Target, a DUF3895 domain-containing protein from Bacillaceae: MNQISFESLLFEDNKTVEPPPPLSSPLENFILTLISKGQISARDICEQLIEQNKISTERYSTDKPKDFHKVCKILDGFVVQGKLSLSEDKEKTDRIYKVE

Starting design, a 65-residue minibinder with three helices: SVFERFAGMNFDTMVREFRRMIARMSNGELRRVYREVEPYRKSSPDAEAMMDEIDDVLRKRAAAQ

The predicted pose of the binder on its target:
Amino acid sequence: MNQISFESLLFEDNKTVEPPPPLSSPLENFILTLISKGQISARDICEQLIEQNKISTERYSTDKPKDFHKVCKILDGFVVQGKLSLSEDKEKTDRIYKVE
Amino acid sequence: SVFERFAGMNFDTMVREFRRMIARMSNGELRRVYREVEPYRKSSPDAEAMMDEIDDVLRKRAAAQ
């Protein structure tokens, strides 16, 4: 329909009663609190988020979290911001980041 | 292309709509879409997600046979 879907526009309109959101999303902010020192496994972040009910608990039949790539997009955003660097791409199984 | 079809969607919406679309596809159609997105897997989390979704459908269908 447009650069965003028609339904996305409608949902934004329906939710505009609240104050503006913070500079980053609640999920992004929570992930920042999980980032501590050293290397960070995207899979481990997903497991922590599932434990805390911050992302979907759904998994593929391989046990991989269905929201894994959603978390990776957030972590890749932190790489663009200079907060992380990608240390290793383990293909379909994991992505390893390093705190800058 | 499949990427144009879902352009502009946020990730959650894209995955939900992609699941709906592929649920109706034959195995041959699924393999065609997989080949279309596979070259982009390292540069696009959307492509990796699409590949995981297709693999999951094919795996479930194979197990049901």

The site on the target spans a helix bearing His69, Lys70 and Lys73, a loop including Tyr60, Ser61 and Lys64, and another with Glu91 and Lys92. The binder meets this lysine-rich surface mainly with its acidic helix 3. All structures and outcomes here are computed rather than measured. Each mutant is compared with the parent, the best design so far.

## Mutant 1: M14Y, G28E, D46S

Binder Asp46, in helix 3, forms a salt bridge with target Lys73; Met14 and Gly28, in helices 1 and 2, make no stable contact. The mutant comes out behind in the prediction. The pose shifts, no new side chain engages, and binder Asp12 leaves target Lys70. Losing the bridge without a replacement may contribute.

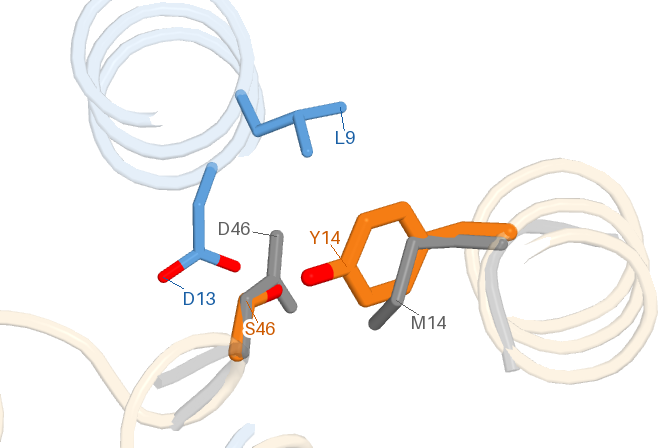
D46S and M14Y with target Leu9 and Asp13, the parent overlaid on the new pose (old side chains gray, new orange, target blue). Only one of the repeated predictions is pictured each time, with dashes for its possible hydrogen bonds; only those that persist from model to model count as bonds in the text.

## Mutant 2: P45A, E48H, D56N

In binder helix 3, Pro45 rests against target Lys73 and Glu48 against target His69, while Asp56 contacts target Tyr60 and hydrogen-bonds to Ser61. Predicted binding is greatly reduced. No reliable pose emerges, perhaps because three contact points change together.

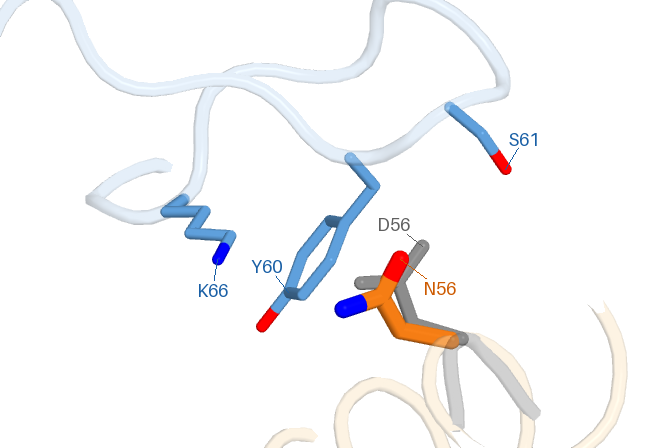
D56N overlaid on the parent's pose, with target Tyr60, Ser61 and Lys66.

## Mutant 3: M14Y, V15E, D46S

Binder Met14 and Val15, in helix 1, have no stable partners; Asp46 pairs with target Lys73. Predicted affinity increases, and this mutant becomes the parent. Ser46 hydrogen-bonds to Lys73, while binder Asp12 gains a salt bridge to that lysine and a hydrogen bond to target His69. Mutant 1 differs only in carrying G28E instead of V15E, so either Glu15 helps, despite lying near target Asp67, or Glu28 hurts.

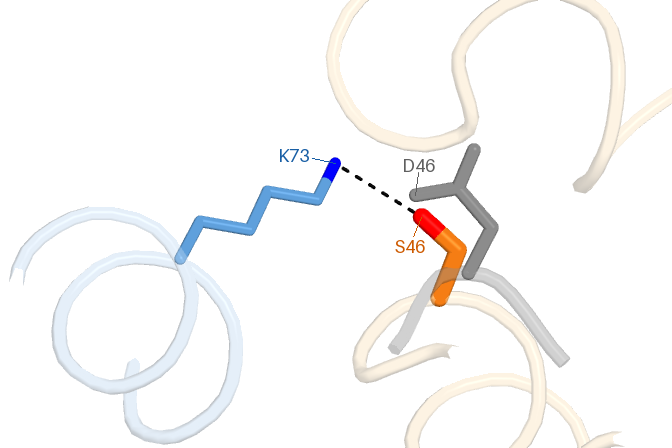
D46S with target Lys73.

## Mutant 4: P45R, E53R, D56W

Binder Pro45 now nestles against target His69, Cys72 and Lys73; binder Glu53 and Asp56 hydrogen-bond to target Tyr60 and Ser61, respectively. The edits are predicted to weaken binding sharply. The binder cannot be placed confidently; nearby lysines may repel the arginines, and tryptophan may crowd the loop.

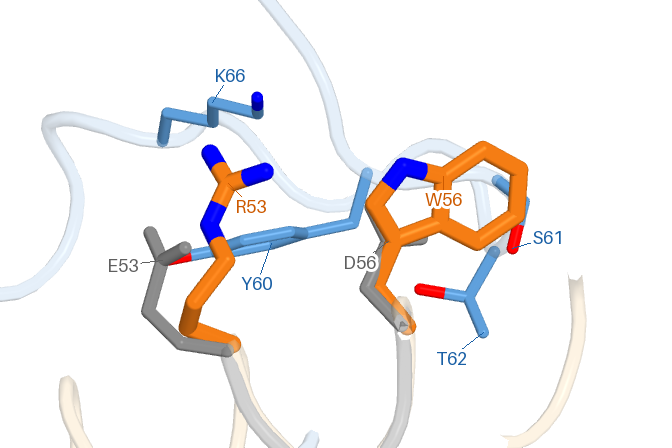
D56W and E53R overlaid on the parent's pose, with target Tyr60, Ser61 and Lys66.

## Mutant 5: D12E, P45W, D55L

Binder Asp12 and Pro45 both contact target His69 and Lys73, and binder Asp55 pairs with target Lys92. This combination is predicted to be strongly deleterious. The pose is uncertain, but bulk at 45 and lost charge at 55 are plausible causes.

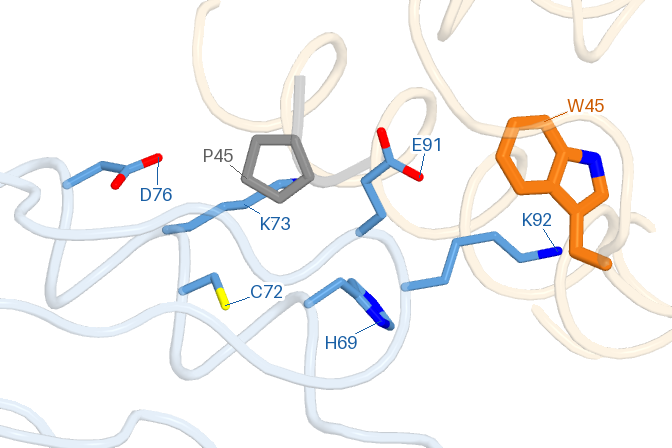
P45W overlaid on the parent's pose, with target His69, Cys72 and Lys73.

## Mutant 6: A7I, T13A, V33L

Binder Ala7 and Thr13, in helix 1, and Val33, in helix 2, lack consistent target contacts. Predicted binding is essentially unchanged, and the parent stays. In a shifted pose, Leu33 meets target Phe6 and Ile7 grazes target Leu10, hydrophobic contacts that apparently bring little net benefit.

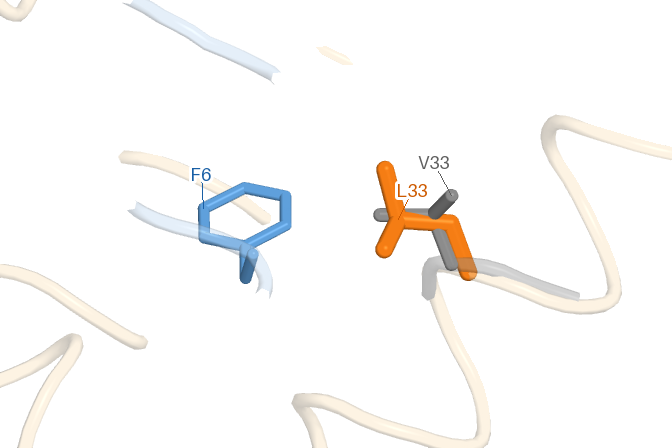
V33L with target Phe6, the parent overlaid on the new pose.

## Mutant 7: K42R, P45S, S46H

Binder Lys42, in helix 2, brushes target Asp89 and Arg95; Pro45 sits on the target helix, and Ser46 bonds to its Lys73. Predicted affinity decreases steeply. Arg42 gains a salt bridge to target Glu91, but Ser45 and His46 only skim the helix, a loosening that probably outweighs the gain.

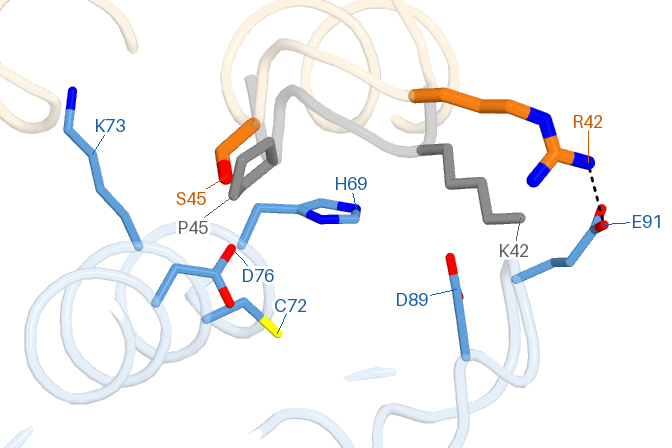
P45S and K42R with target His69, Lys73, Asp89 and Glu91.

## Mutant 8: S46E, E53I, D55W

Binder Ser46, Glu53 and Asp55 make polar contacts with target Lys73, Tyr60 and Lys92, respectively. The mutant comes out far behind in the prediction. No dependable pose results, possibly because isoleucine cannot keep the hydrogen bond, nor tryptophan the salt bridge.

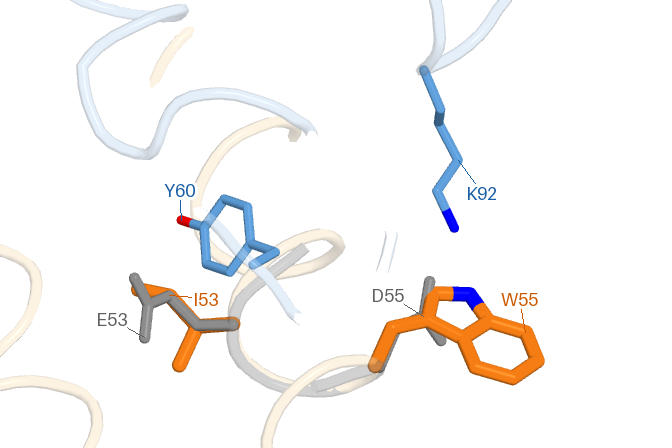
D55W and E53I overlaid on the parent's pose, with target Tyr60 and Lys92.

## Mutant 9: S26N, D55E, D56E

Binder Ser26 lies in a loop without a partner; Asp55 and Asp56 engage target Lys92 and Ser61. Predicted binding is much reduced, with no trustworthy pose. Both charges are preserved, so side-chain length may matter, although S26N cannot be excluded.

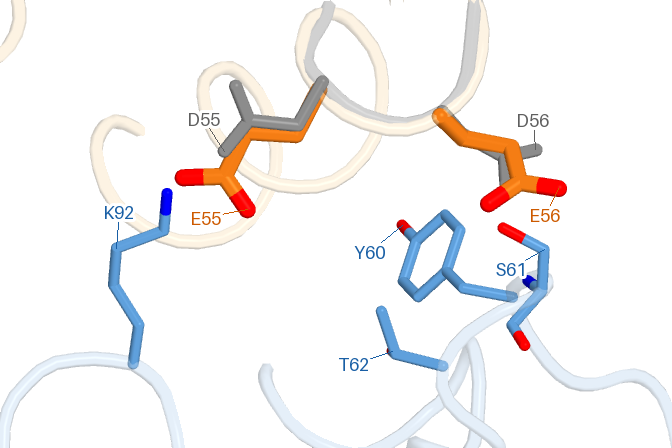
D56E and D55E overlaid on the parent's pose, with target Tyr60, Ser61 and Lys92.

## Mutant 10: Y34T, E48D, R59K

Binder Tyr34 and Arg59 hydrogen-bond to target Lys92 and Ser61, respectively; binder Glu48 pairs with target Lys64 and leans on Lys92. The edits are predicted to weaken binding. The pose shifts, Asp48 keeps its bridge, and Lys59 only grazes the loop. Binder positions 34, 48 and 55 all release Lys92, a likely cost.

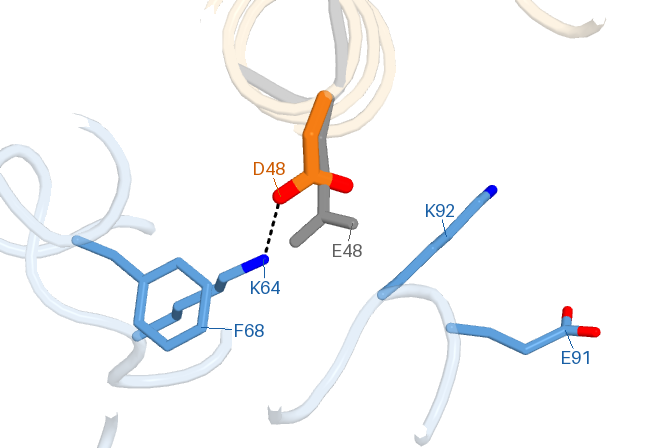
E48D with target Lys64 and Lys92, the parent overlaid on the new pose.

## Mutant 11: S46D, E48L, E53T

Along binder helix 3, Ser46, Glu48 and Glu53 hold target Lys73, Lys64 and Tyr60, respectively. Predicted affinity decreases greatly. In a shifted pose, Asp46 pairs with Lys73 and Leu48 settles against target Phe68, Cys72 and Arg95. These gains seem insufficient: Glu48's bridge is gone, Thr53 scarcely reaches Tyr60, and binder Asp12 loses its contacts.

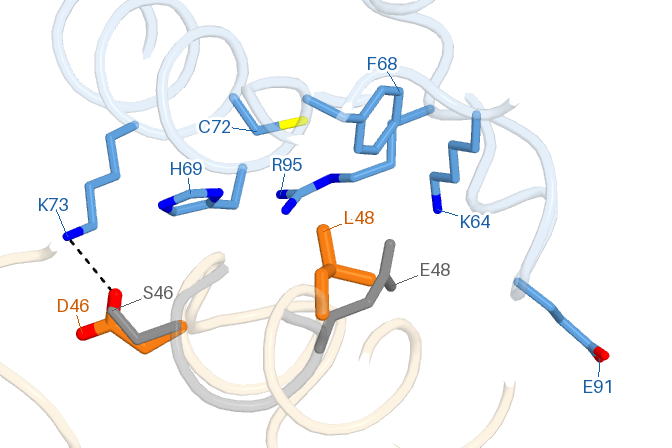
E48L and S46D with target Lys64, Phe68, Cys72, Lys73 and Arg95.

## Mutant 12: R32E, S46N, M51L

Binder Arg32, in helix 2, has no regular partner, Ser46 bonds to target Lys73, and Met51 brushes target Lys92. The set is predicted to be highly deleterious. Asn46 keeps the hydrogen bond, yet binder Pro45 leaves target Cys72 and binder Glu48 no longer rests on Lys92. Glu32 and Leu51 make no stable contact, and the responsible edit is unclear.

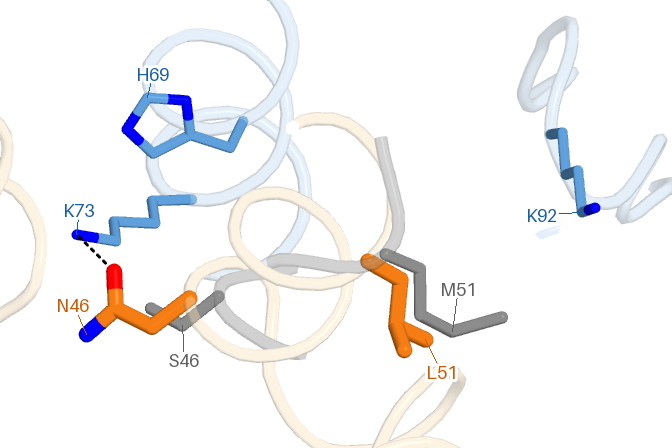
S46N and M51L with target His69, Lys73 and Lys92.

## Mutant 13: F11T, D12Y, A49L

Binder Phe11, Asp12 and Ala49 all touch target His69, with Asp12 also reaching target Lys70 and Lys73. Predicted binding is severely reduced. Thr11 and Tyr12 disengage, and binder Pro45 loses its packing. Leu49 still meets His69, but its bulk may push the helices apart.

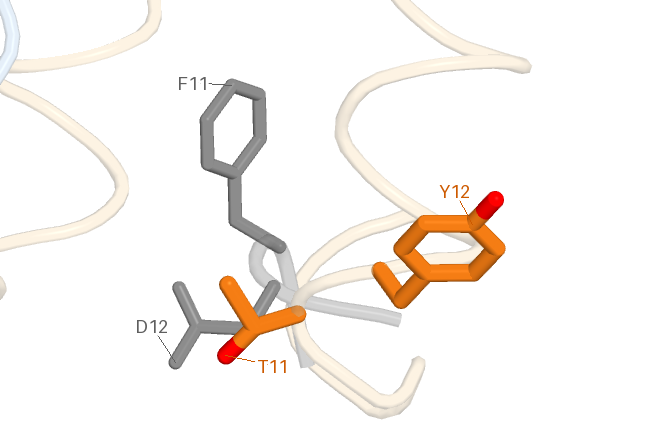
D12Y and F11T, the parent overlaid on the new pose, with no target residue close enough to draw.

## Mutant 14: R19H, R41K, A49T

Binder Arg19 lies near the like-charged target Lys66, Arg41 pairs with target Asp89, and Ala49 touches target His69. In the prediction, this mutant comes out far behind and lacks a reliable pose. Branched threonine may crowd His69, or lysine may miss arginine's reach.

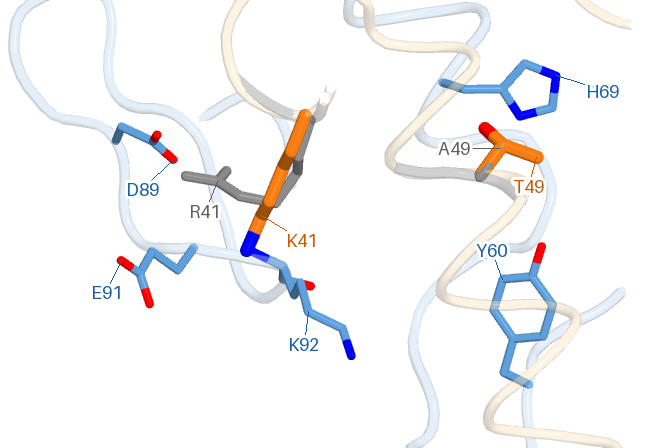
A49T and R41K overlaid on the parent's pose, with target His69, Asp89 and Glu91.

## Mutant 15: M9R, F11W, M51L

Binder Met9 has no stable contact, Phe11 lies against target His69, and Met51 skims target Lys92. Predicted affinity decreases. Trp11 retains His69 and Arg9 grazes target Glu12, but the pose shifts and binder Asp12 and Ser46 both release target Lys73, which may explain the decline.

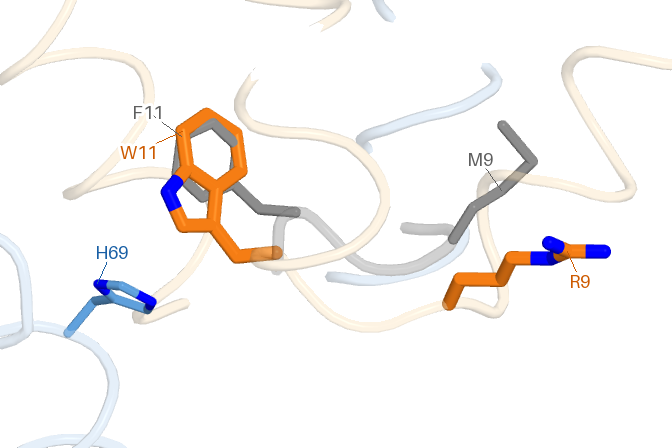
F11W and M9R with target His69, the parent overlaid on the new pose.

## Mutant 16: A7I, G8I, R16E

Binder Ala7, Gly8 and Arg16, all in helix 1, make no lasting target contact. The edits are predicted to strengthen binding and are kept. The new side chains also lack partners, so the effect is probably indirect. As the pose shifts, binder Met9 meets target Val17, Glu15 replaces Asp12 in bonding to target His69, and Arg41 adds a bridge to target Glu91.

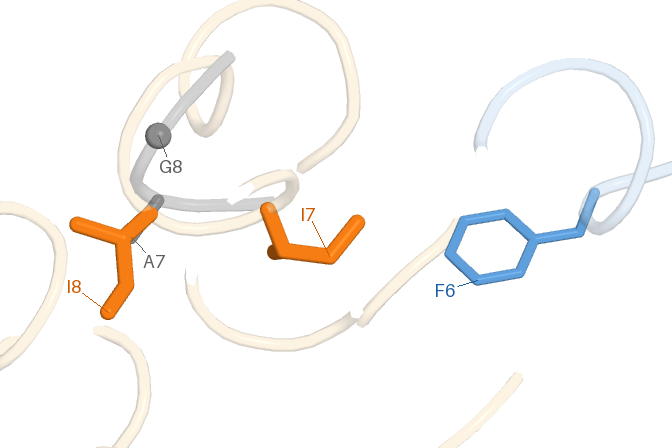
G8I and A7I with target Phe6, the parent overlaid on the new pose.

## What the target wants

Mutant 16 is the best overall, far ahead of the start in the prediction. It carries A7I, G8I, M14Y, V15E, R16E and D46S: SVFERFIIMNFDTYEEEFRRMIARMSNGELRRVYREVEPYRKSSPSAEAMMDEIDDVLRKRAAAQ

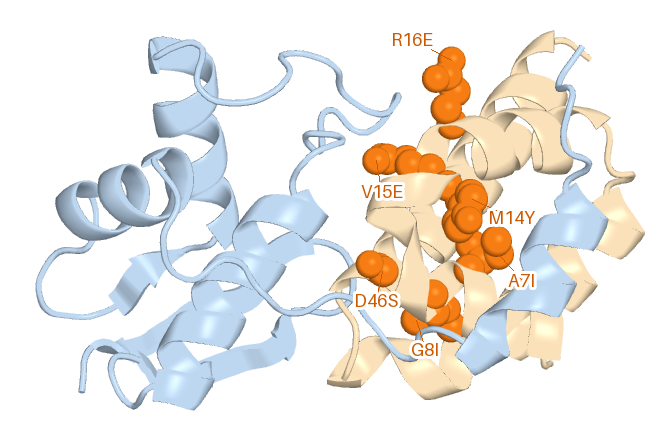
The final complex, target pale blue and binder pale orange, with side chains that differ from the start as orange spheres.

The predictions favor an acidic helix 3: binder Glu48 and Asp52 for target Lys64, Asp55 for target Lys92, and Glu53 and Asp56 for target Tyr60 and Ser61. Against the target helix, they favor compact binder residues (Pro45, Ser46, Ala49), supported by aromatic Phe11 and acidic Asp12 and Glu15. Binder Tyr34 and Arg59 add hydrogen bonds, and Arg41 complements target Asp89 and Glu91.

Because edits come in groups, individual preferences remain inferences. The predictions disfavor replacing Pro45, enlarging Ser46 or Ala49, and altering the interface acids at 48, 53, 55 or 56, even in the swaps that keep their charge.